# Nanobody changes against a Micromonospora anti-sigma factor antagonist

The target was an anti-sigma factor antagonist from Micromonospora, possibly a single domain of the protein. Its site comprised a strand edge, the following loop and helix, and a loop near the N-terminus.

Target sequence: MSIGPFTVAEGRGRLVVTGEIDIATSGELASVLADLLDGAPPAALELDFGGVRFLDSSGILVLLRAQGRAADRGCRLTVADVQPTVRRVLEITGVLELLGLGTSAEAADDAPPIR

Starting nanobody (VHH), numbered sequentially along the chain: EVQLLESGGGEVQPGGSLRLSCAASGFTIRNSDMSWYRQAPGKQREWVSVITKKGEIKYAESVKGRFTISRDNAKNTLYLQMSSLRAEDTAVYYCAKGFIGKRLSIIKYWGQGTLVTVKP

Folding the sequences together gives this model.
Amino acid sequence: MSIGPFTVAEGRGRLVVTGEIDIATSGELASVLADLLDGAPPAALELDFGGVRFLDSSGILVLLRAQGRAADRGCRLTVADVQPTVRRVLEITGVLELLGLGTSAEAADDAPPIR
Amino acid sequence: EVQLLESGGGEVQPGGSLRLSCAASGFTIRNSDMSWYRQAPGKQREWVSVITKKGEIKYAESVKGRFTISRDNAKNTLYLQMSSLRAEDTAVYYCAKGFIGKRLSIIKYWGQGTLVTVKP
């Protein structure tokens, strides 16, 4: 994915999220995701969490609801570049693989030997 | 649809000045948080400046005192006035639209970028 402009024509989208996601801020993330997913969503939407320093249960709920909404609309929503502390929260709550944060090696492991 | 088009980049000597423009369409710039980012060759894109819909302005420390962000709501255009340019300011400069709050920012739309080259 290039850093270029967001375009639905390429079937991919990317949001760059920076800061803290908690009960006081998670509504803004929900609103942005809802606007995207209610319109003409891309086939793949990546949330770049490289700048996300904090994530709590309110943010996880937003991500889970957005994931379900995306799936209903044929959009693969993933999260990328998570910091170690945020990754740990996603691990403890059991949502890593749902958000695409397992490993890219799982996809590679599935492909070559069986085909 | 939201579109952002940067212009005004070019080649300049150290100490020189340039004004970048970002023409916006598909939304009203007055009602949005708008920012500038830049990306030097081989580096990650970095934040430069923001003007929020409430009119609050902030700058990265590396450009504070040298760069000025502004907007012209009648022309629906964002500006970055760059002065006292240095070689390290060489980069592609991007206009960006998204939510920019005190504790969370979410950037969805980027322009195509305009190249600024500061030659020794």
């Amino acid at each position: 994915m290039s850093i270029g402009p967001f375009t639905v024509a390429e079937g991919r989208g990317r949001l760059v999220v920076t800061g803290e996601i908690d009960i006081a801020t998670s509504g803004e993330l929900a609103s942005v995701l809802a606007d995207l997913l209610d319109g003409a969503p891309p086939a793949a939407l990546e949330l770049d969490f490289g700048g996300v320093r904090f994530l709590d249960s309110s943010g996880i709920l937003v991500l889970l609801r957005a994931q379900g909404r995306a799936a209903d609309r044929g959009c693969r929503l993933t999260v990328a570049d998570v910091q170690p502390t945020v990754r740990r929260v996603l691990e403890i709550t059991g949502v890593l693989e749902l958000l695409g944060l397992g490993t890219s090696a799982e996809a590679a492991d599935d492909a070559p030997p069986i085909r | 649809e939201v579109q952002l088009l940067e212009s005004g980049g070019g080649e300049v000597q150290p100490g020189g000045s340039l004004r970048l423009s970002c023409a916006a369409s598909g939304f009203t710039i007055r009602n949005s948080d708008m920012s500038w980012y830049r990306q030097a060759p081989g580096k990650q894109r970095e934040w430069v400046s923001v003007i929020t819909k409430k009119g609050e302005i902030k700058y990265a420390e590396s450009v504070k005192g040298r760069f000025t962000i502004s907007r012209d709501n009648a022309k629906n255009t964002l500006y970055l006035q760059m002065s006292s340019l240095r070689a390290e300011d060489t980069a592609v400069y991007y206009c960006a639209k998204g939510f920019i709050g005190k504790r969370l920012s979410i950037i969805k739309y980027w322009g195509q970028g305009t190249l600024v080259t500061v030659k020794p």

All structures were predicted, and every binding outcome was computed from them rather than measured.

The starting binder engaged through CDR3. Its R103, S105 and I107 formed backbone hydrogen bonds with target E20, T18 and V16, respectively, like an added strand, and R103 made salt bridges with target E20 and D22. Binder I106 sat among target L15, V17, L29 and V32, while binder K108 lay against target F6, L15 and L36. Binder F99, L104 and Y109 touched target E28, T25 and F6, respectively.

Each mutant was made from, and compared with, the best binder so far, called the template.

1. The predicted interface score for F99W with I106L was far worse than the template's. The mutant could not be placed reliably on the target. A larger ring beside target E28, or different branching in the hydrophobic patch around target V17, may have fitted poorly, but the changes were not separated.

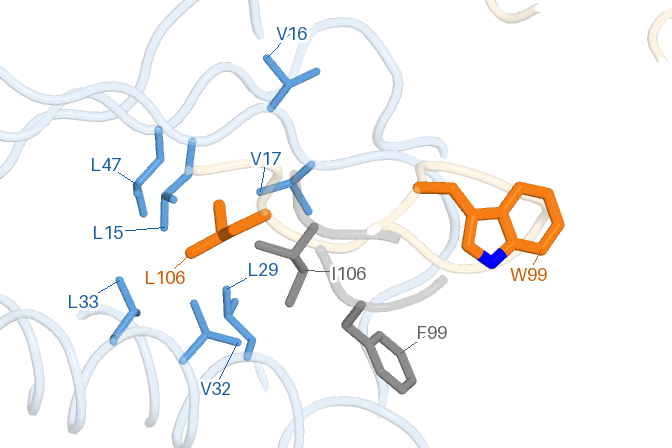
I106L and F99W overlaid on the template's pose, with old side chains gray, new ones orange and target residues, including L15, V17, L29 and V32, blue. Throughout, dashed lines are the polar contacts of just the one model drawn; the text goes by what most predictions agree on, which may be fewer bonds.

2. Binding was modelled for the F99W, L104F mutant, and the result was a large loss. No dependable bound arrangement emerged. The original side chains had rested on target E28 and T25, where there may have been too little room for the added bulk.

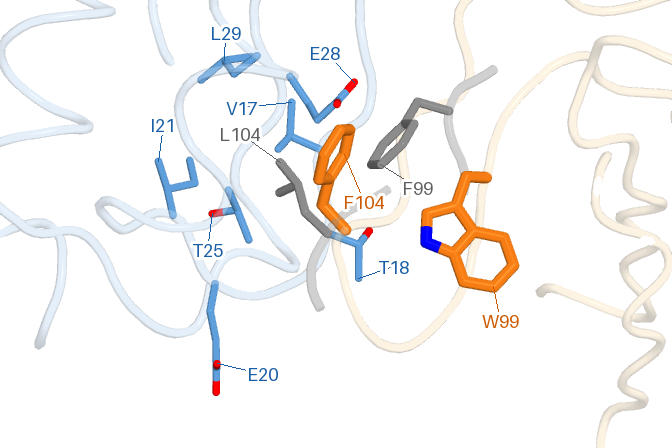
L104F and F99W overlaid on the template's pose near target T25 and E28.

3. According to the structural model, K108V left binding about the same, so it was not kept. Valine still touched target L15 and L36 but no longer reached F6, and binder I106 lost contact with target L15. The lysine's charge therefore seemed dispensable.

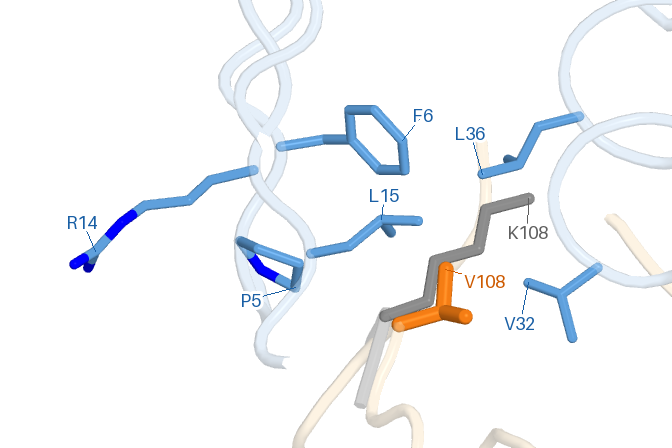
K108V beside target F6, L15 and L36.

4. For R103M with I107E, the computed score fell far below the template's. The binding mode was unresolved. Methionine could not form the salt bridges to target E20 and D22, and glutamate may have disfavored strand pairing at target V16. Either could have contributed.

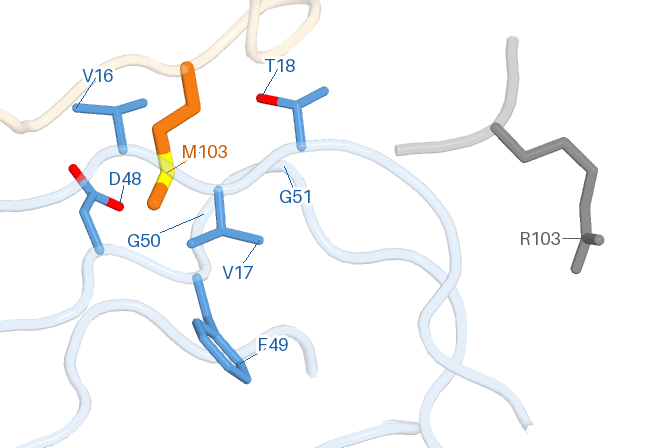
R103M overlaid on the template's pose, with target V16, V17 and T18.

5. Modelling F99W, L104F, I106Q and K108A together gave a large loss in binding. No convincing complex formed. Glutamine probably suited the target's hydrophobic patch poorly, but the first two changes had already been enough for such a loss in mutant 2.

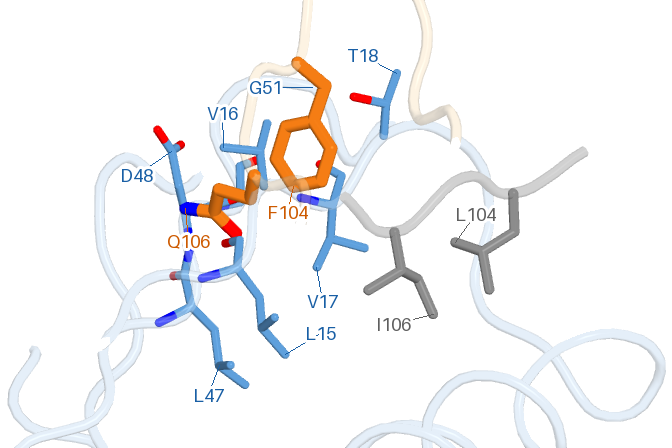
I106Q and L104F overlaid on the template's pose, with target L15, V17 and T18.

6. In the model, F99N with I106W greatly decreased binding. The binder's position was uncertain. Tryptophan may have been too large for the space between target L15, V17, L29 and V32, while asparagine removed the ring that had lain against target E28.

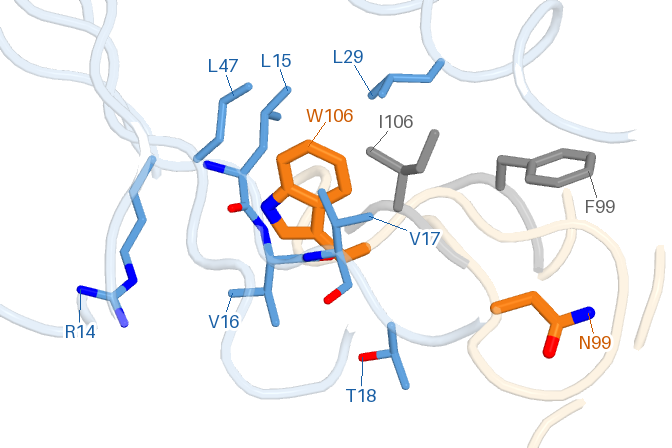
I106W and F99N overlaid on the template's pose near target L15, V17 and L29.

7. The predicted score for F99N with L104N was far worse than the template's. No reliable placement was found. Two hydrophobic side chains had become small and polar, plausibly giving up their packing against target E28 and T25.

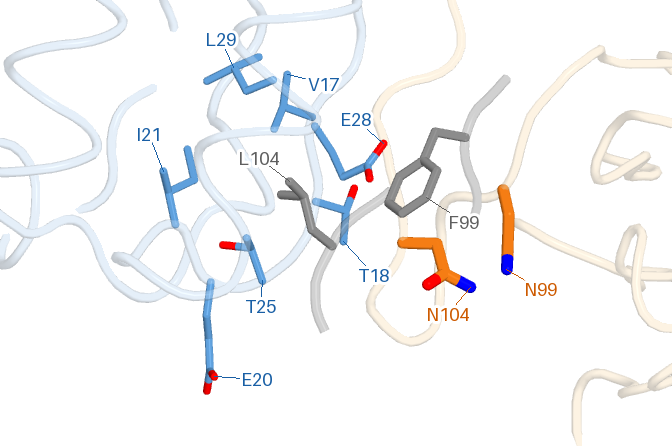
L104N and F99N overlaid on the template's pose near target T25 and E28.

8. Binding was computed for S105T, and the result was a large gain, making this the template. Threonine kept the backbone hydrogen bond to target T18 and added no contact that explained the gain. Its β-branched side chain favors extended backbones and may have steadied the paired strand.

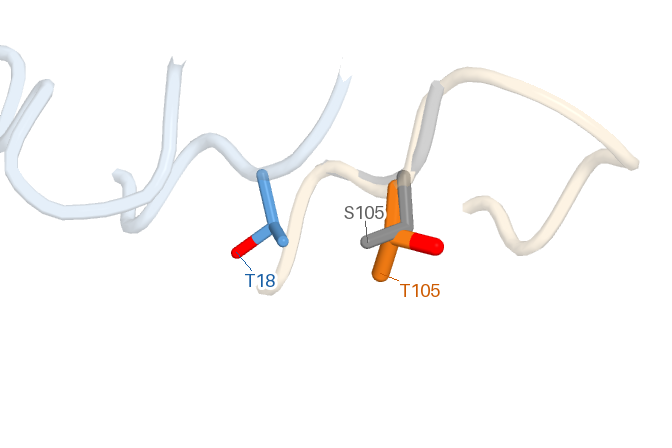
S105T beside target T18.

9. According to the model, L104N, T105I, I106W and Y109T together sharply decreased binding. No trustworthy complex emerged. Binder Y109 had no steady contact in this template, so disturbed packing at target T25 or in the hydrophobic patch seemed the likelier cause.

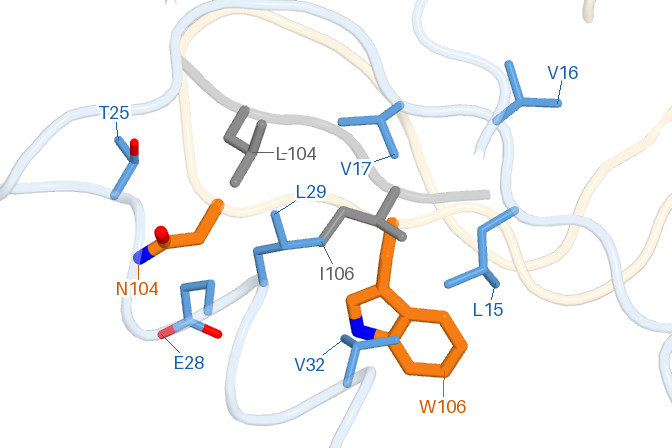
I106W and L104N overlaid on the template's pose near target V17, T25 and V32.

10. With N31T, K54D, L104I and K108I, the computed score was far below the template's. The mutant could not be positioned with confidence. Binder N31 in CDR1 and K54 in CDR2 had lacked steady contacts, whereas L104 had touched target T25, and K108 target L15 and L36. The contacts singled out no cause.

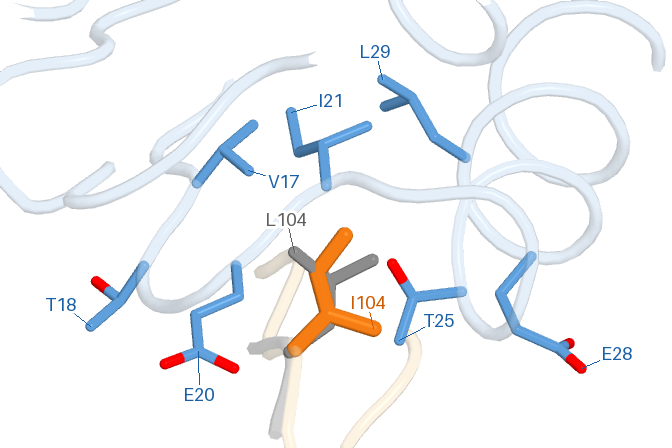
L104I beside target V17, T25 and L29.

11. Modelling T105I with K108R gave a gain in binding, and both changes entered the template. Isoleucine preserved β-branching and the backbone bond to target T18. Arginine still lay against target L15 and L36 and added a salt bridge to D35, while binder Y94 and Q112 picked up target P5 and S2. The charge pair may have helped, though neither change was tested alone.

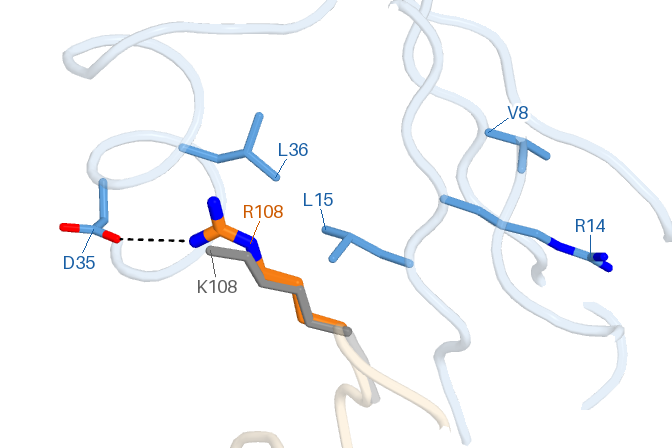
K108R beside target L15, D35 and L36.

12. The model indicated that I57T, L104I, I105S and R108I together greatly decreased binding. The bound arrangement was unresolved. Binder I57 in CDR2 had made no steady contact. Serine restored the less favorable residue at binder position 105, and isoleucine at 108 could not form a salt bridge with target D35, both plausible costs.

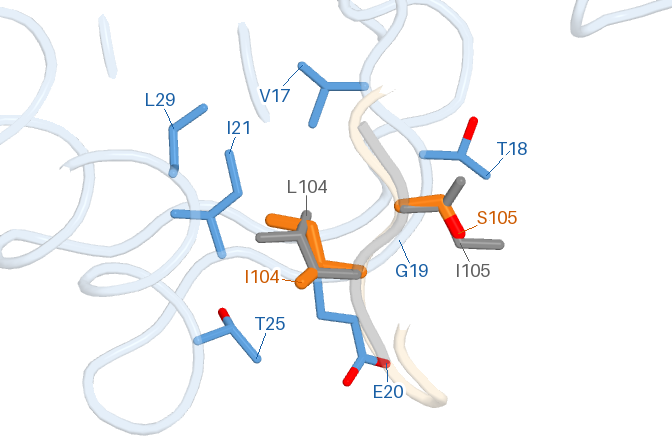
L104I and I105S beside target V17, T18 and T25.

13. The predicted score for R103L was worse than the template's. Leucine kept the backbone bond to target E20 and the packing against T25, but lost the salt bridges to E20 and D22. Framework contacts with target P5 and S2 also disappeared. This acidic loop appeared to reward a positive charge.

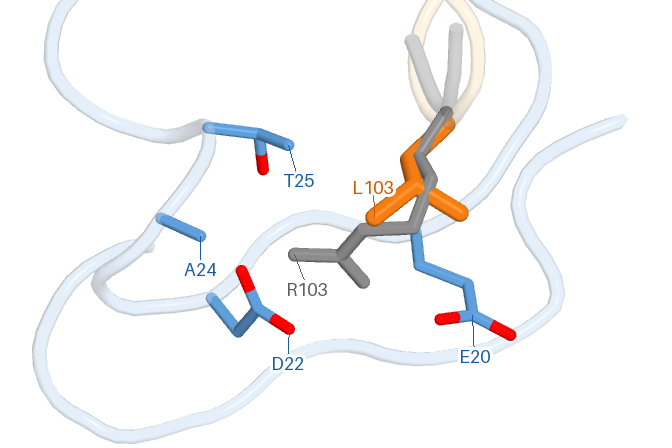
R103L beside target E20, D22 and T25.

14. Binding was modelled for L104F, and the result was a large loss. Leucine had fitted against target T25, whereas phenylalanine left no reliable complex, perhaps because its ring was too bulky. This change alone might have accounted for mutants 2 and 5.

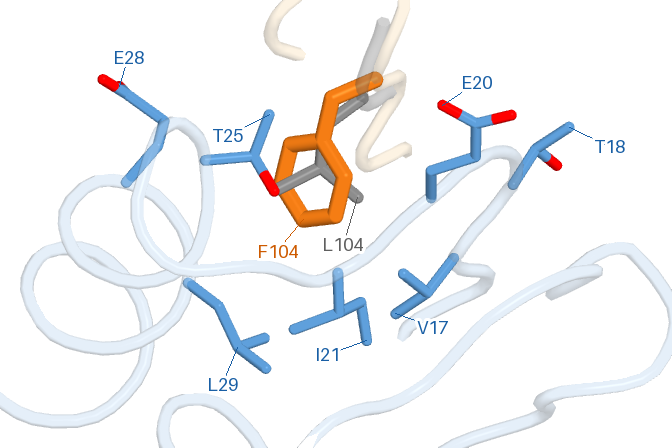
L104F beside target I21, T25 and E28.

15. According to the model, L104H with I105F strongly decreased binding. Histidine reached target I21 and E28 as well as T25, and phenylalanine lay against target T18 while keeping the backbone bond. Binder I106 gained target E28 but lost V17, and binder R103 lost target T25. The rings may have made their contacts by unseating their neighbors.

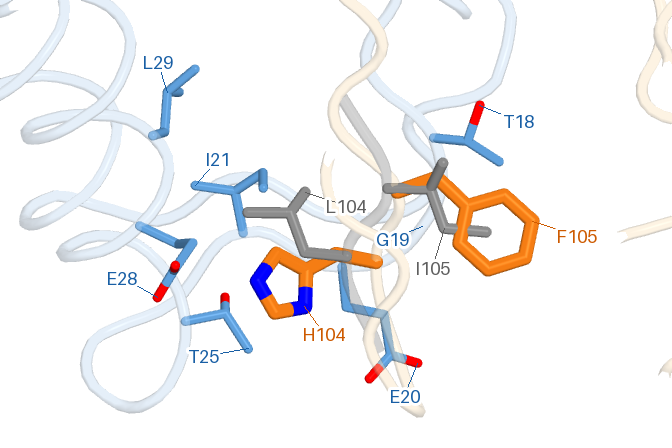
L104H and I105F beside target T18, I21, T25 and E28.

16. For R108Y, the computed score was far worse than the template's. Tyrosine kept target L15 but exchanged L36 and the D35 salt bridge for F6 and V32. The binder shifted, and its Y94, W110 and Q112 came away from target P5, V16 and S2. The rigid ring apparently did not fit the existing arrangement.

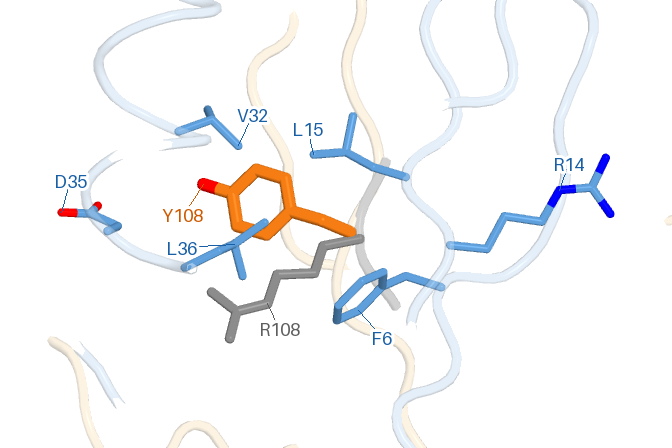
R108Y beside target F6, L15, V32 and D35.

17. Modelling L104I with I105T gave a loss in binding. Binder I104 touched target V17 as well as T25, T105 kept the backbone bond to target T18, and I106 gained target E28. These contacts did not explain the decline.

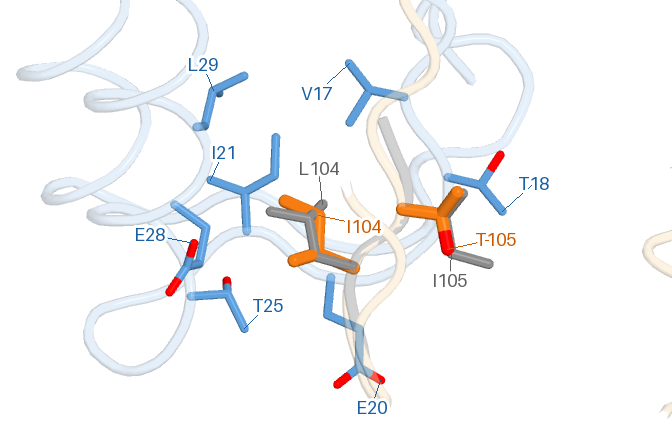
L104I and I105T beside target V17, T18 and T25.

18. In the model, K58R, I100V, L104I and I105T together increased binding, and all were kept. The contacts changed as in mutant 17, so the difference lay with K58R in CDR2, I100V in CDR3, or both. Neither position touched the target steadily before or after, suggesting an indirect effect, perhaps on loop shape.

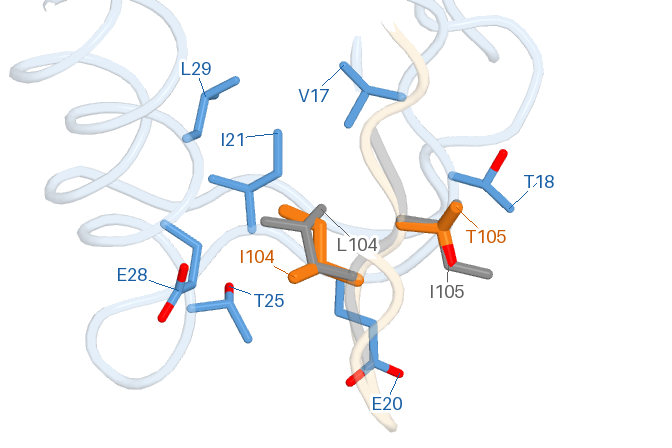
L104I and I105T beside target V17, T25 and E28.

Mutant 18 was the best design overall, with predicted binding far better than the starting nanobody's and a confidently modelled interface. It carried K58R, I100V, L104I, S105T and K108R.

Final sequence: EVQLLESGGGEVQPGGSLRLSCAASGFTIRNSDMSWYRQAPGKQREWVSVITKKGEIRYAESVKGRFTISRDNAKNTLYLQMSSLRAEDTAVYYCAKGFVGKRITIIRYWGQGTLVTVKP

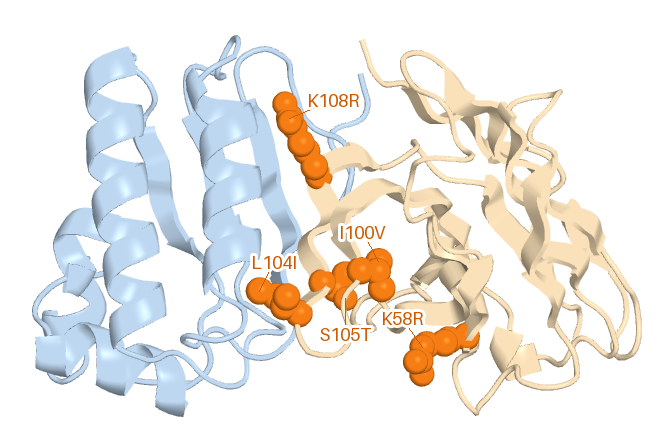
The final complex, with the target pale blue, the binder pale orange and side chains that differ from the start as orange spheres.

The predictions favored a CDR3 whose backbone paired with target E20, T18 and V16 through binder positions 103, 105 and 107. They preferred arginine at 103, facing the acidic loop, and a β-branched threonine or isoleucine at 105. Position 104 accommodated leucine or, depending on accompanying changes, isoleucine. Position 108 suited a side chain able to lie against target L15 and L36. The best design had arginine there, although its salt bridge to target D35 did not persist.

Binder I106 filled the hydrophobic patch and F99 covered target E28. Both looked worth keeping, though neither was changed alone. Framework R45, Y94 and W110 completed the interface around target F6 and V16, with R45 close to the like charge of target R14.

The predictions disfavored phenylalanine at binder position 104, tyrosine at 108, serine at 105 and loss of the charge at 103. Extra contacts alone did not reliably improve predicted binding.